Sidechain by sidechain along a minibinder for TsaE

The target was the tRNA threonylcarbamoyladenosine biosynthesis protein TsaE.

Target sequence: MNRHLATEADTLALGAALAQGLVPGMVIYLCGQLGAGKTTLARGVLRGLGYAGRVKSPTFALVELYKLSRLYLYHFDFYRFDDPHELRDAGLREYFNPDSVCLVEWPEKAAGLPAADMRILMQVAGTGRRVEIFTETEAGRSCLDRLKH

Starting minibinder: MEDVLGMDVSELAEAFEKIKERFDKVFGGPPPESPEEEARVIEALLEDVERLLAAAERLAAGSGGPEANSPEAKHRRKVLRRMLRRLRRWRRRR

Predicted complex (target, then binder):
Amino acid sequence: MNRHLATEADTLALGAALAQGLVPGMVIYLCGQLGAGKTTLARGVLRGLGYAGRVKSPTFALVELYKLSRLYLYHFDFYRFDDPHELRDAGLREYFNPDSVCLVEWPEKAAGLPAADMRILMQVAGTGRRVEIFTETEAGRSCLDRLKH
Amino acid sequence: MEDVLGMDVSELAEAFEKIKERFDKVFGGPPPESPEEEARVIEALLEDVERLLAAAERLAAGSGGPEANSPEAKHRRKVLRRMLRRLRRWRRRR
Repeated sequence: MNRHLATEADTLALGAALAQGLVPGMVIYLCGQLGAGKTTLARGVLRGLGYAGRVKSPTFALVELYKLSRLYLYHFDFYRFDDPHELRDAGLREYFNPDSVCLVEWPEKAAGLPAADMRILMQVAGTGRRVEIFTETEAGRSCLDRLKH
Repeated sequence: MEDVLGMDVSELAEAFEKIKERFDKVFGGPPPESPEEEARVIEALLEDVERLLAAAERLAAGSGGPEANSPEAKHRRKVLRRMLRRLRRWRRRR
């Protein structure tokens, strides 16, 4: 899927629509340059799952946990990640489990991450954004098919 | 953070949120005006993180019941361990 997002509200709406197809166990990579809208998309997903609170990038902790009515959601940001072995020492692999959804910003900064069900590439395009969505698994494809409809 | 020995899971969760805010201010904000003040802030935070992690581990070991090993409780311990590693690394470099 390839799509133009003219405004921040469009990015939030895409996140909310994406949320409707998420199932526990899914891993979603959020890729793109700083300021491309990855955290805004994550906020849209959380709002679509019923979270009303503040959403900010989890830079120092690497991970923020959200307990939602249907699942746990873990939001990762590896932007300032500077030690590829820290992933093993911090026990971060345990967040990737059948009961959770993981949204991973800057996955290229870390080694040893599980394969994604879905990869979302966000790019600045003039005053808006362009989004491309790639799927690798049946769960990812099913989620994308719901989004198109 | 003087008396963490009697903490239950709920009190620990509240203390965890406060210590996250302190950590963010130290590493996400401007440095303190003097090296002496910076060292004091880091050492105080280090001591509080150590005490809070020890309390969290005691609750997980048997005194906190099922909630002490919930996904939330496990997450808090992982974050505290990461904070501790970061603070100890900072101290060694200073």

All structures and all changes in binding described here were predicted by computation, and none was confirmed by measurement.

The first step changed the binder's D to L at position 24, in its second helix. The design scored about level with the start, which remained the incumbent. The aspartate had formed a salt bridge with the target's K56 and rested against its F60. Leucine gave up both and touched the target's L62, as the binder's F23 and M83 now also did. New hydrophobic contact may have offset the lost charge pair.

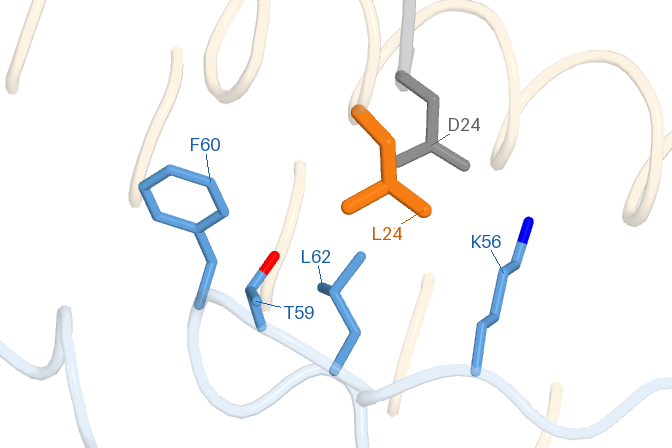
D to L at binder position 24, with the old side chain in gray, the new one in orange and the target's K56, T59, F60 and L62 in blue. Each close-up shows one of several predicted models, with close polar atoms joined by dashes; a bond that most other predictions lack is treated as absent in the text.

The second step combined K to F at position 20, E to A at position 72 and M to H at position 83. The result was a far poorer predicted binder and was dropped. In the incumbent, the binder's K20 had paired with the target's E64, its E72 with the target's K67, and its M83 had lain against the target's F60. The edits removed both charges and made a hydrophobic contact more polar. The model could not place this variant reliably, so the damage could not be traced further.

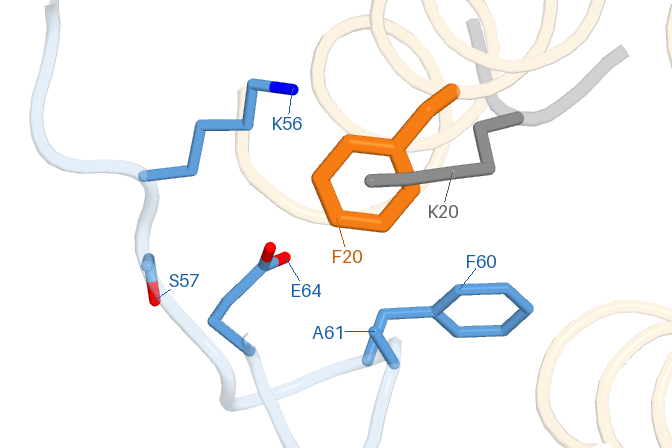
K to F at binder position 20, with the target's K56, S57, F60, A61 and E64.

Next came D to E at position 24 and R to W at position 82, in the fourth helix. The modelled interface improved, and this design became the incumbent. Glutamate kept the salt bridge to the target's K56. The old arginine had paired with the target's E86 beside A61 and L62. Tryptophan laid its broad ring against the target's F60 and L62 and hydrogen bonded to E86, while the binder's R85 and R89 took over the charge pairing with that glutamate. An aromatic ring plausibly suited this partly hydrophobic spot, though the two edits were not separated.

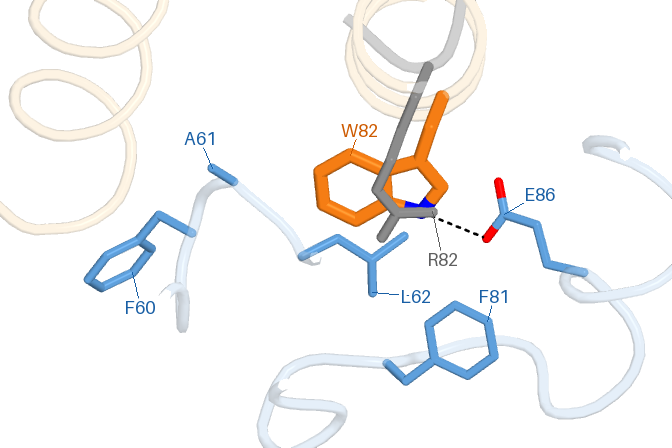
R to W at binder position 82, with the target's F60, A61, L62, F81 and E86.

The fourth step made F to W at position 23, R to H at position 86 and R to E at position 89. It scored below the incumbent and was discarded. The binder's W23 added a hydrogen bond to the backbone of the target's F60, but its F27 and W82 lost touch with that residue. Neither H86 nor E89 on the binder held a lasting contact, and the salt bridge from position 89 to the target's E86 was gone. Crowding around F60 and an acid facing an acidic patch were both possible causes.

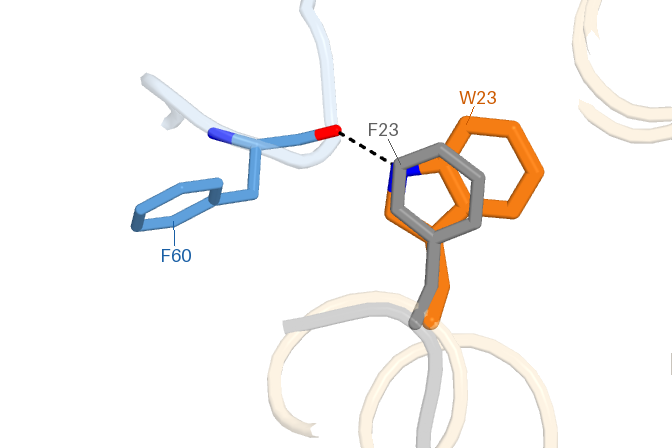
F to W at binder position 23, with the target's F60.

The fifth step brought F to L at position 23, K to F at position 78 and R to Y at position 85. Together they were expected to help, and all three were carried forward. The lysine had formed a salt bridge with the target's E94 and lain along Y95. Phenylalanine instead settled among the target's L62, V63, D89, G91, L92 and Y95, a largely nonpolar hollow well suited to a ring. The binder's L23 still touched the target's F60, and its Y85 traded salt bridges to the target's E86 and D89 for a hydrogen bond to E86. The binder's R81 picked up the pairing with D89. Position 78 changed its contacts most, but the gain belonged to the group.

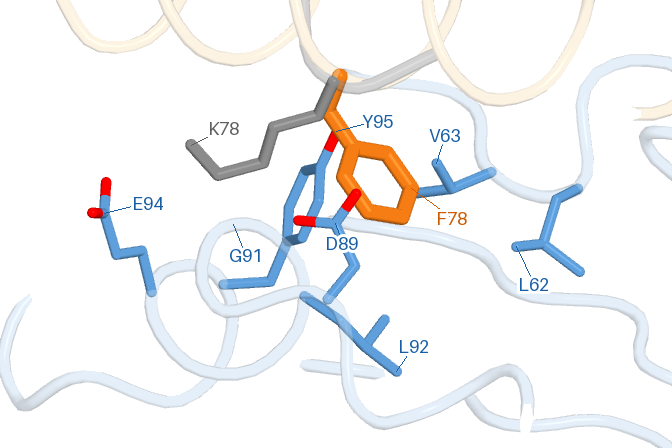
K to F at binder position 78, with the target's L62, V63, D89, G91, L92, E94 and Y95.

The sixth step tried E to D at position 72, W to Y at position 82 and R to K at position 89. Predicted binding was essentially unchanged, and the incumbent stayed. The binder's D72 kept the salt bridge to the target's K67 but no longer reached Y72. Tyrosine covered the target's A61, L62 and F81 as tryptophan had, adding L87 while losing a hydrogen bond to the F60 backbone. The binder's K89 still paired with the target's D82, though not with E86. Each edit preserved a charge or a ring, which may be why the set was tolerated.

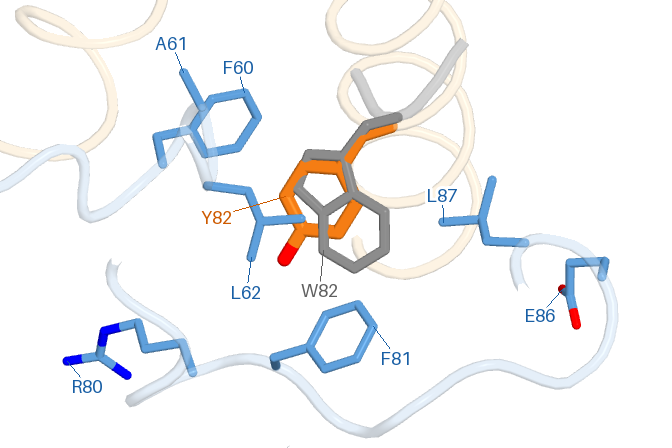
W to Y at binder position 82, with the target's F60, A61, L62, R80, F81, E86 and L87.

In the seventh step, W to I at position 82 was made alone. The modelled interface deteriorated, so tryptophan was retained. Isoleucine kept contact with the target's L62 but lost A61, F81 and the hydrogen bond to the F60 backbone. Being hydrophobic was apparently not enough here. Since tyrosine had been tolerated without that hydrogen bond, the reach of a large, flat side chain seemed the more important property.

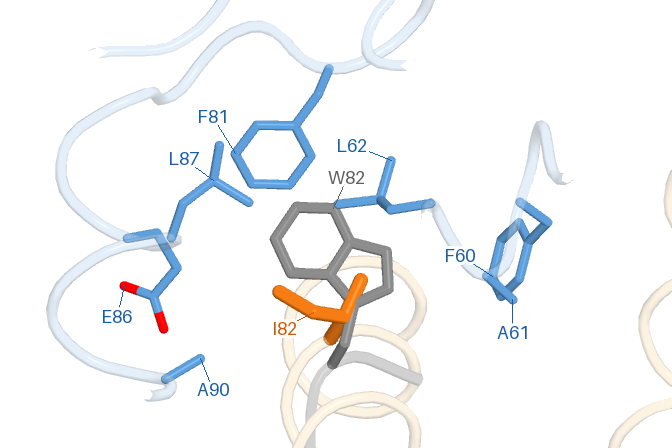
W to I at binder position 82, with the target's F60, A61, L62, F81, E86, L87 and A90.

The eighth step joined K to Q at position 74, F to V at position 78 and R to N at position 93. This was a poorer predicted binder and was set aside. Of the hollow that phenylalanine had filled, valine reached only the target's Y95. The binder's N93 lost the arginine's salt bridge to the target's D82, and its Q74 gave up only a glancing contact with E94. The emptied hollow was a likely cause, though the lost charge pair may have contributed.

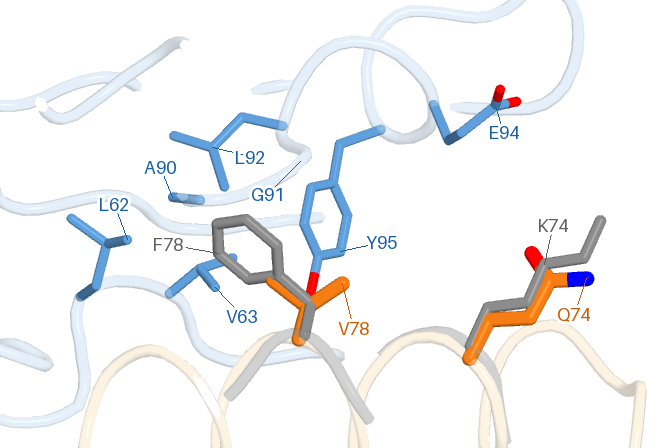
F to V at binder position 78 and K to Q at position 74, with the target's L62, V63, A90, G91, L92, E94 and Y95.

The ninth step was L to I at position 23. It scored on a par with the incumbent and was not adopted. Both side chains touched the target's F60, and the binder's L87 now did too. This contact appeared indifferent to where the side chain branched.

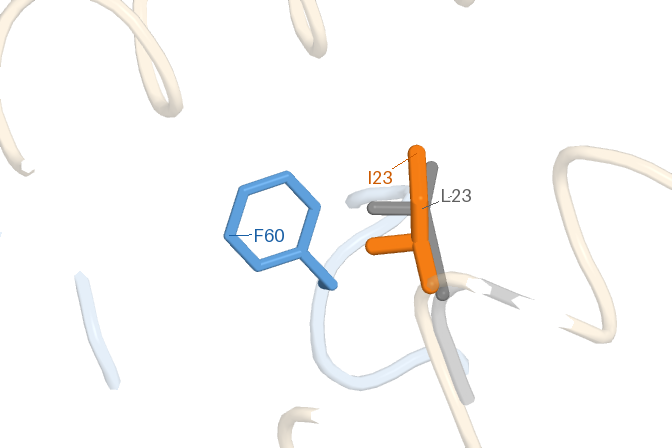
L to I at binder position 23, with the target's F60.

The tenth step, F to R at position 78, was expected to hurt, and phenylalanine stayed. Arginine behaved like the original lysine, forming a salt bridge with the target's E94 and lying along Y95, while leaving L62, V63, G91 and L92 behind. Because this edit stood alone, it showed that the model preferred the ring here, presumably because filling the hollow was worth more than a charge pair at its rim.

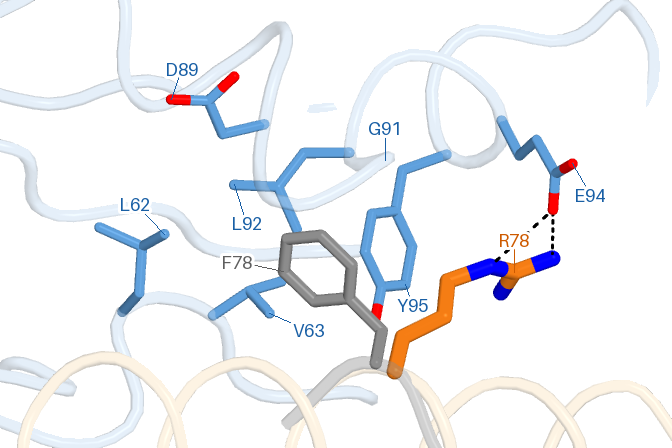
F to R at binder position 78, with the target's L62, V63, D89, G91, L92, E94 and Y95.

Step eleven paired F to I at position 27 with H to I at position 75. The modelled interface deteriorated sharply, and neither edit was kept. The binder's I27 still touched the target's F60. Histidine had lain across the target's strand at V63, E64 and L65 while hydrogen bonding to Y95. Isoleucine could not make that bond, and shifted to the target's V63, Y74 and Y95. The binder's nearby E72 also lost its links to the target's K67 and Y72, and new polar contacts elsewhere did not compensate. This pattern pointed toward position 75, although no variant isolated it.

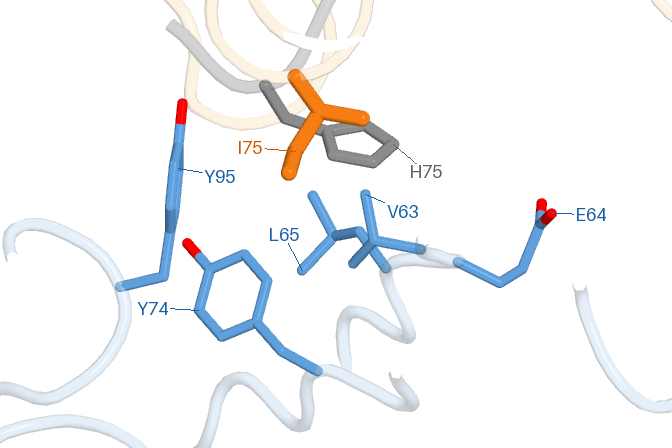
H to I at binder position 75, with the target's V63, E64, L65, Y74 and Y95.

Step twelve made L to I at position 23, V to L at position 79 and Y to L at position 85. The design scored below the incumbent and was dropped. The binder's I23 slipped off the target's F60 this time. Its L79 touched the target's V63 where valine had touched A61, and its W82 lost A61 too. Its L85 still met the target's E86, but without tyrosine's hydrogen bond. As the edit at 23 had been neutral alone, suspicion fell on extra bulk at 79 or the loss of tyrosine at 85.

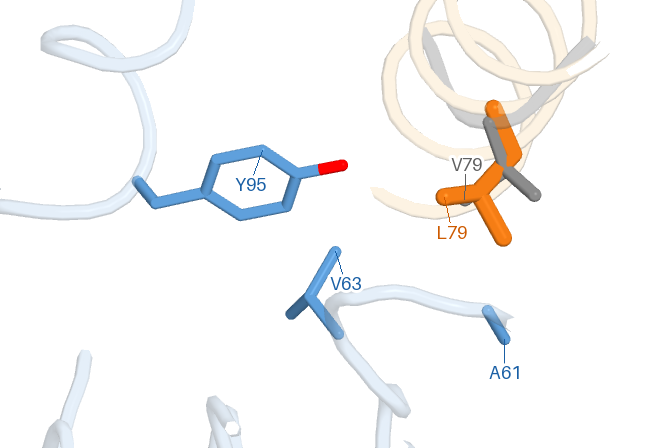
V to L at binder position 79, with the target's A61, V63 and Y95.

Step thirteen changed only R to Q at position 86. This gave a better predicted binder, which became the incumbent. Arginine had touched the target's F60 and hydrogen bonded to the backbone of T59, whereas glutamine bonded to the backbone of F60. The binder's Y85 moved its hydrogen bond from the target's E86 to D82, and its R81 let go of the target's D89. A shorter, neutral amide may have fitted the loop more comfortably, but the contacts did not fully explain the gain.

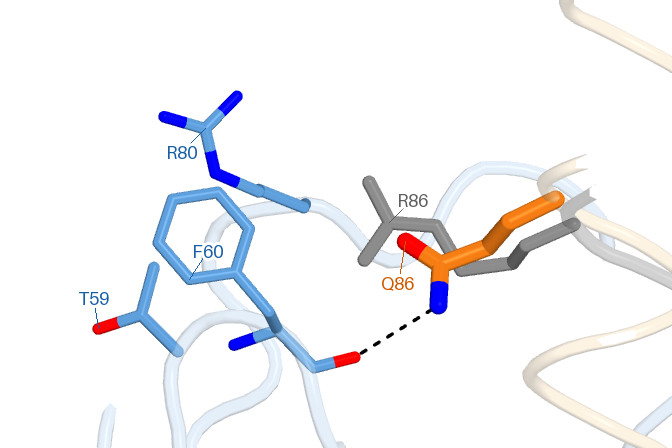
R to Q at binder position 86, with the target's T59, F60 and R80.

Step fourteen introduced E to S at position 72 and K to E at position 74. The pair was expected to hurt and was not carried forward. The glutamate at 72 had formed a salt bridge with the target's K67 and a hydrogen bond with Y72, but serine only brushed L65 and K67. The binder's new E74 put a negative charge beside the target's E94. Either the lost attraction or the added repulsion could have accounted for the decline.

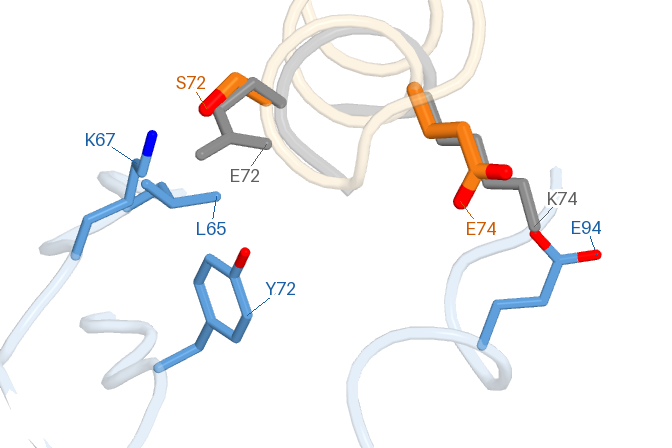
E to S at binder position 72 and K to E at position 74, with the target's L65, K67, Y72 and E94.

Step fifteen combined E to I at position 24, V to D at position 79 and Q to D at position 86. It scored far below the incumbent and was discarded. No dependable bound arrangement emerged, leaving only the old contacts as a guide. Isoleucine could not pair with the target's K56, though leucine had lost that bridge earlier at no net cost. Aspartate at 79 would have brought a charge close to the target's A61, V63 and Y95, and aspartate at 86 lacked the amide to donate a hydrogen bond to the F60 backbone. The new acids were the likelier culprits.

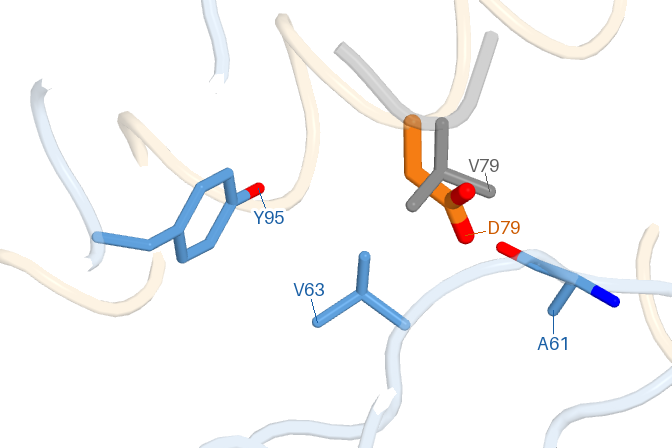
V to D at binder position 79, with the target's A61, V63 and Y95.

Step sixteen made K to R at position 20 and F to M at position 27. The modelled interface held about steady, and the incumbent stayed. Arginine kept the salt bridge to the target's E64 while losing contact with A61, and the binder's E17 no longer sat close to the like-charged E64. Methionine touched the target's F60 as phenylalanine had. Keeping a positive charge and a hydrophobic contact seemed sufficient.

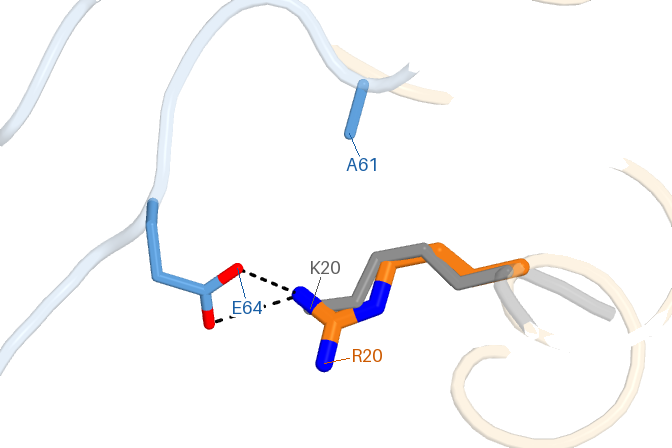
K to R at binder position 20, with the target's A61 and E64.

The best design was the one from step thirteen, a far better predicted binder than the start, with a confidently modelled interface. It carried F to L at position 23, D to E at 24, K to F at 78, R to W at 82, R to Y at 85 and R to Q at 86.

Final minibinder: MEDVLGMDVSELAEAFEKIKERLEKVFGGPPPESPEEEARVIEALLEDVERLLAAAERLAAGSGGPEANSPEAKHRRFVLRWMLYQLRRWRRRR

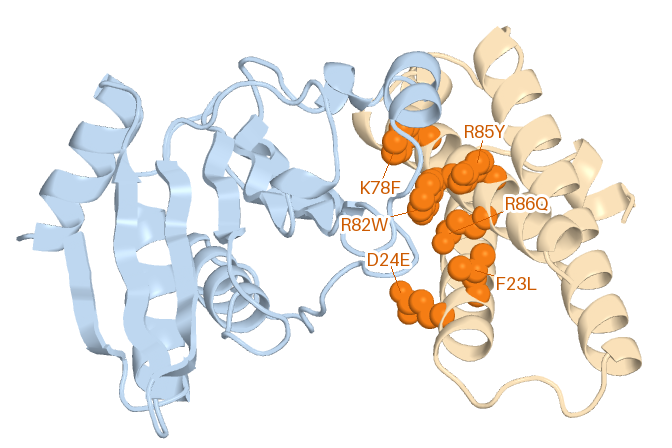
The whole final complex, with the target in pale blue, the binder in pale orange and the side chains that differ from the start as orange spheres.

For TsaE, the predictions favored an aromatic core on the binder's fourth helix: phenylalanine at 78 in the hollow lined by the target's L62, V63, L92 and Y95, and tryptophan, or perhaps tyrosine, at 82 over A61, L62 and F81. They also favored glutamine over arginine at 86, beside the F60 backbone. On less direct evidence, they supported histidine at 75 bonding to the target's Y95, a small nonpolar residue at 79, tyrosine at 85 and hydrophobic side chains at 23 and 27 near the target's F60.

Around that core, the better-scoring designs kept complementary charges, with an acid at binder position 72 for the target's K67 and bases at 20 and 89 for the target's E64 and D82. The acid at 24 that paired with the target's K56 appeared more replaceable. The predictions argued against a small or charged side chain at 78, against losing the ring at 82 and, more tentatively, against new acids at 74, 79, 86 or 89.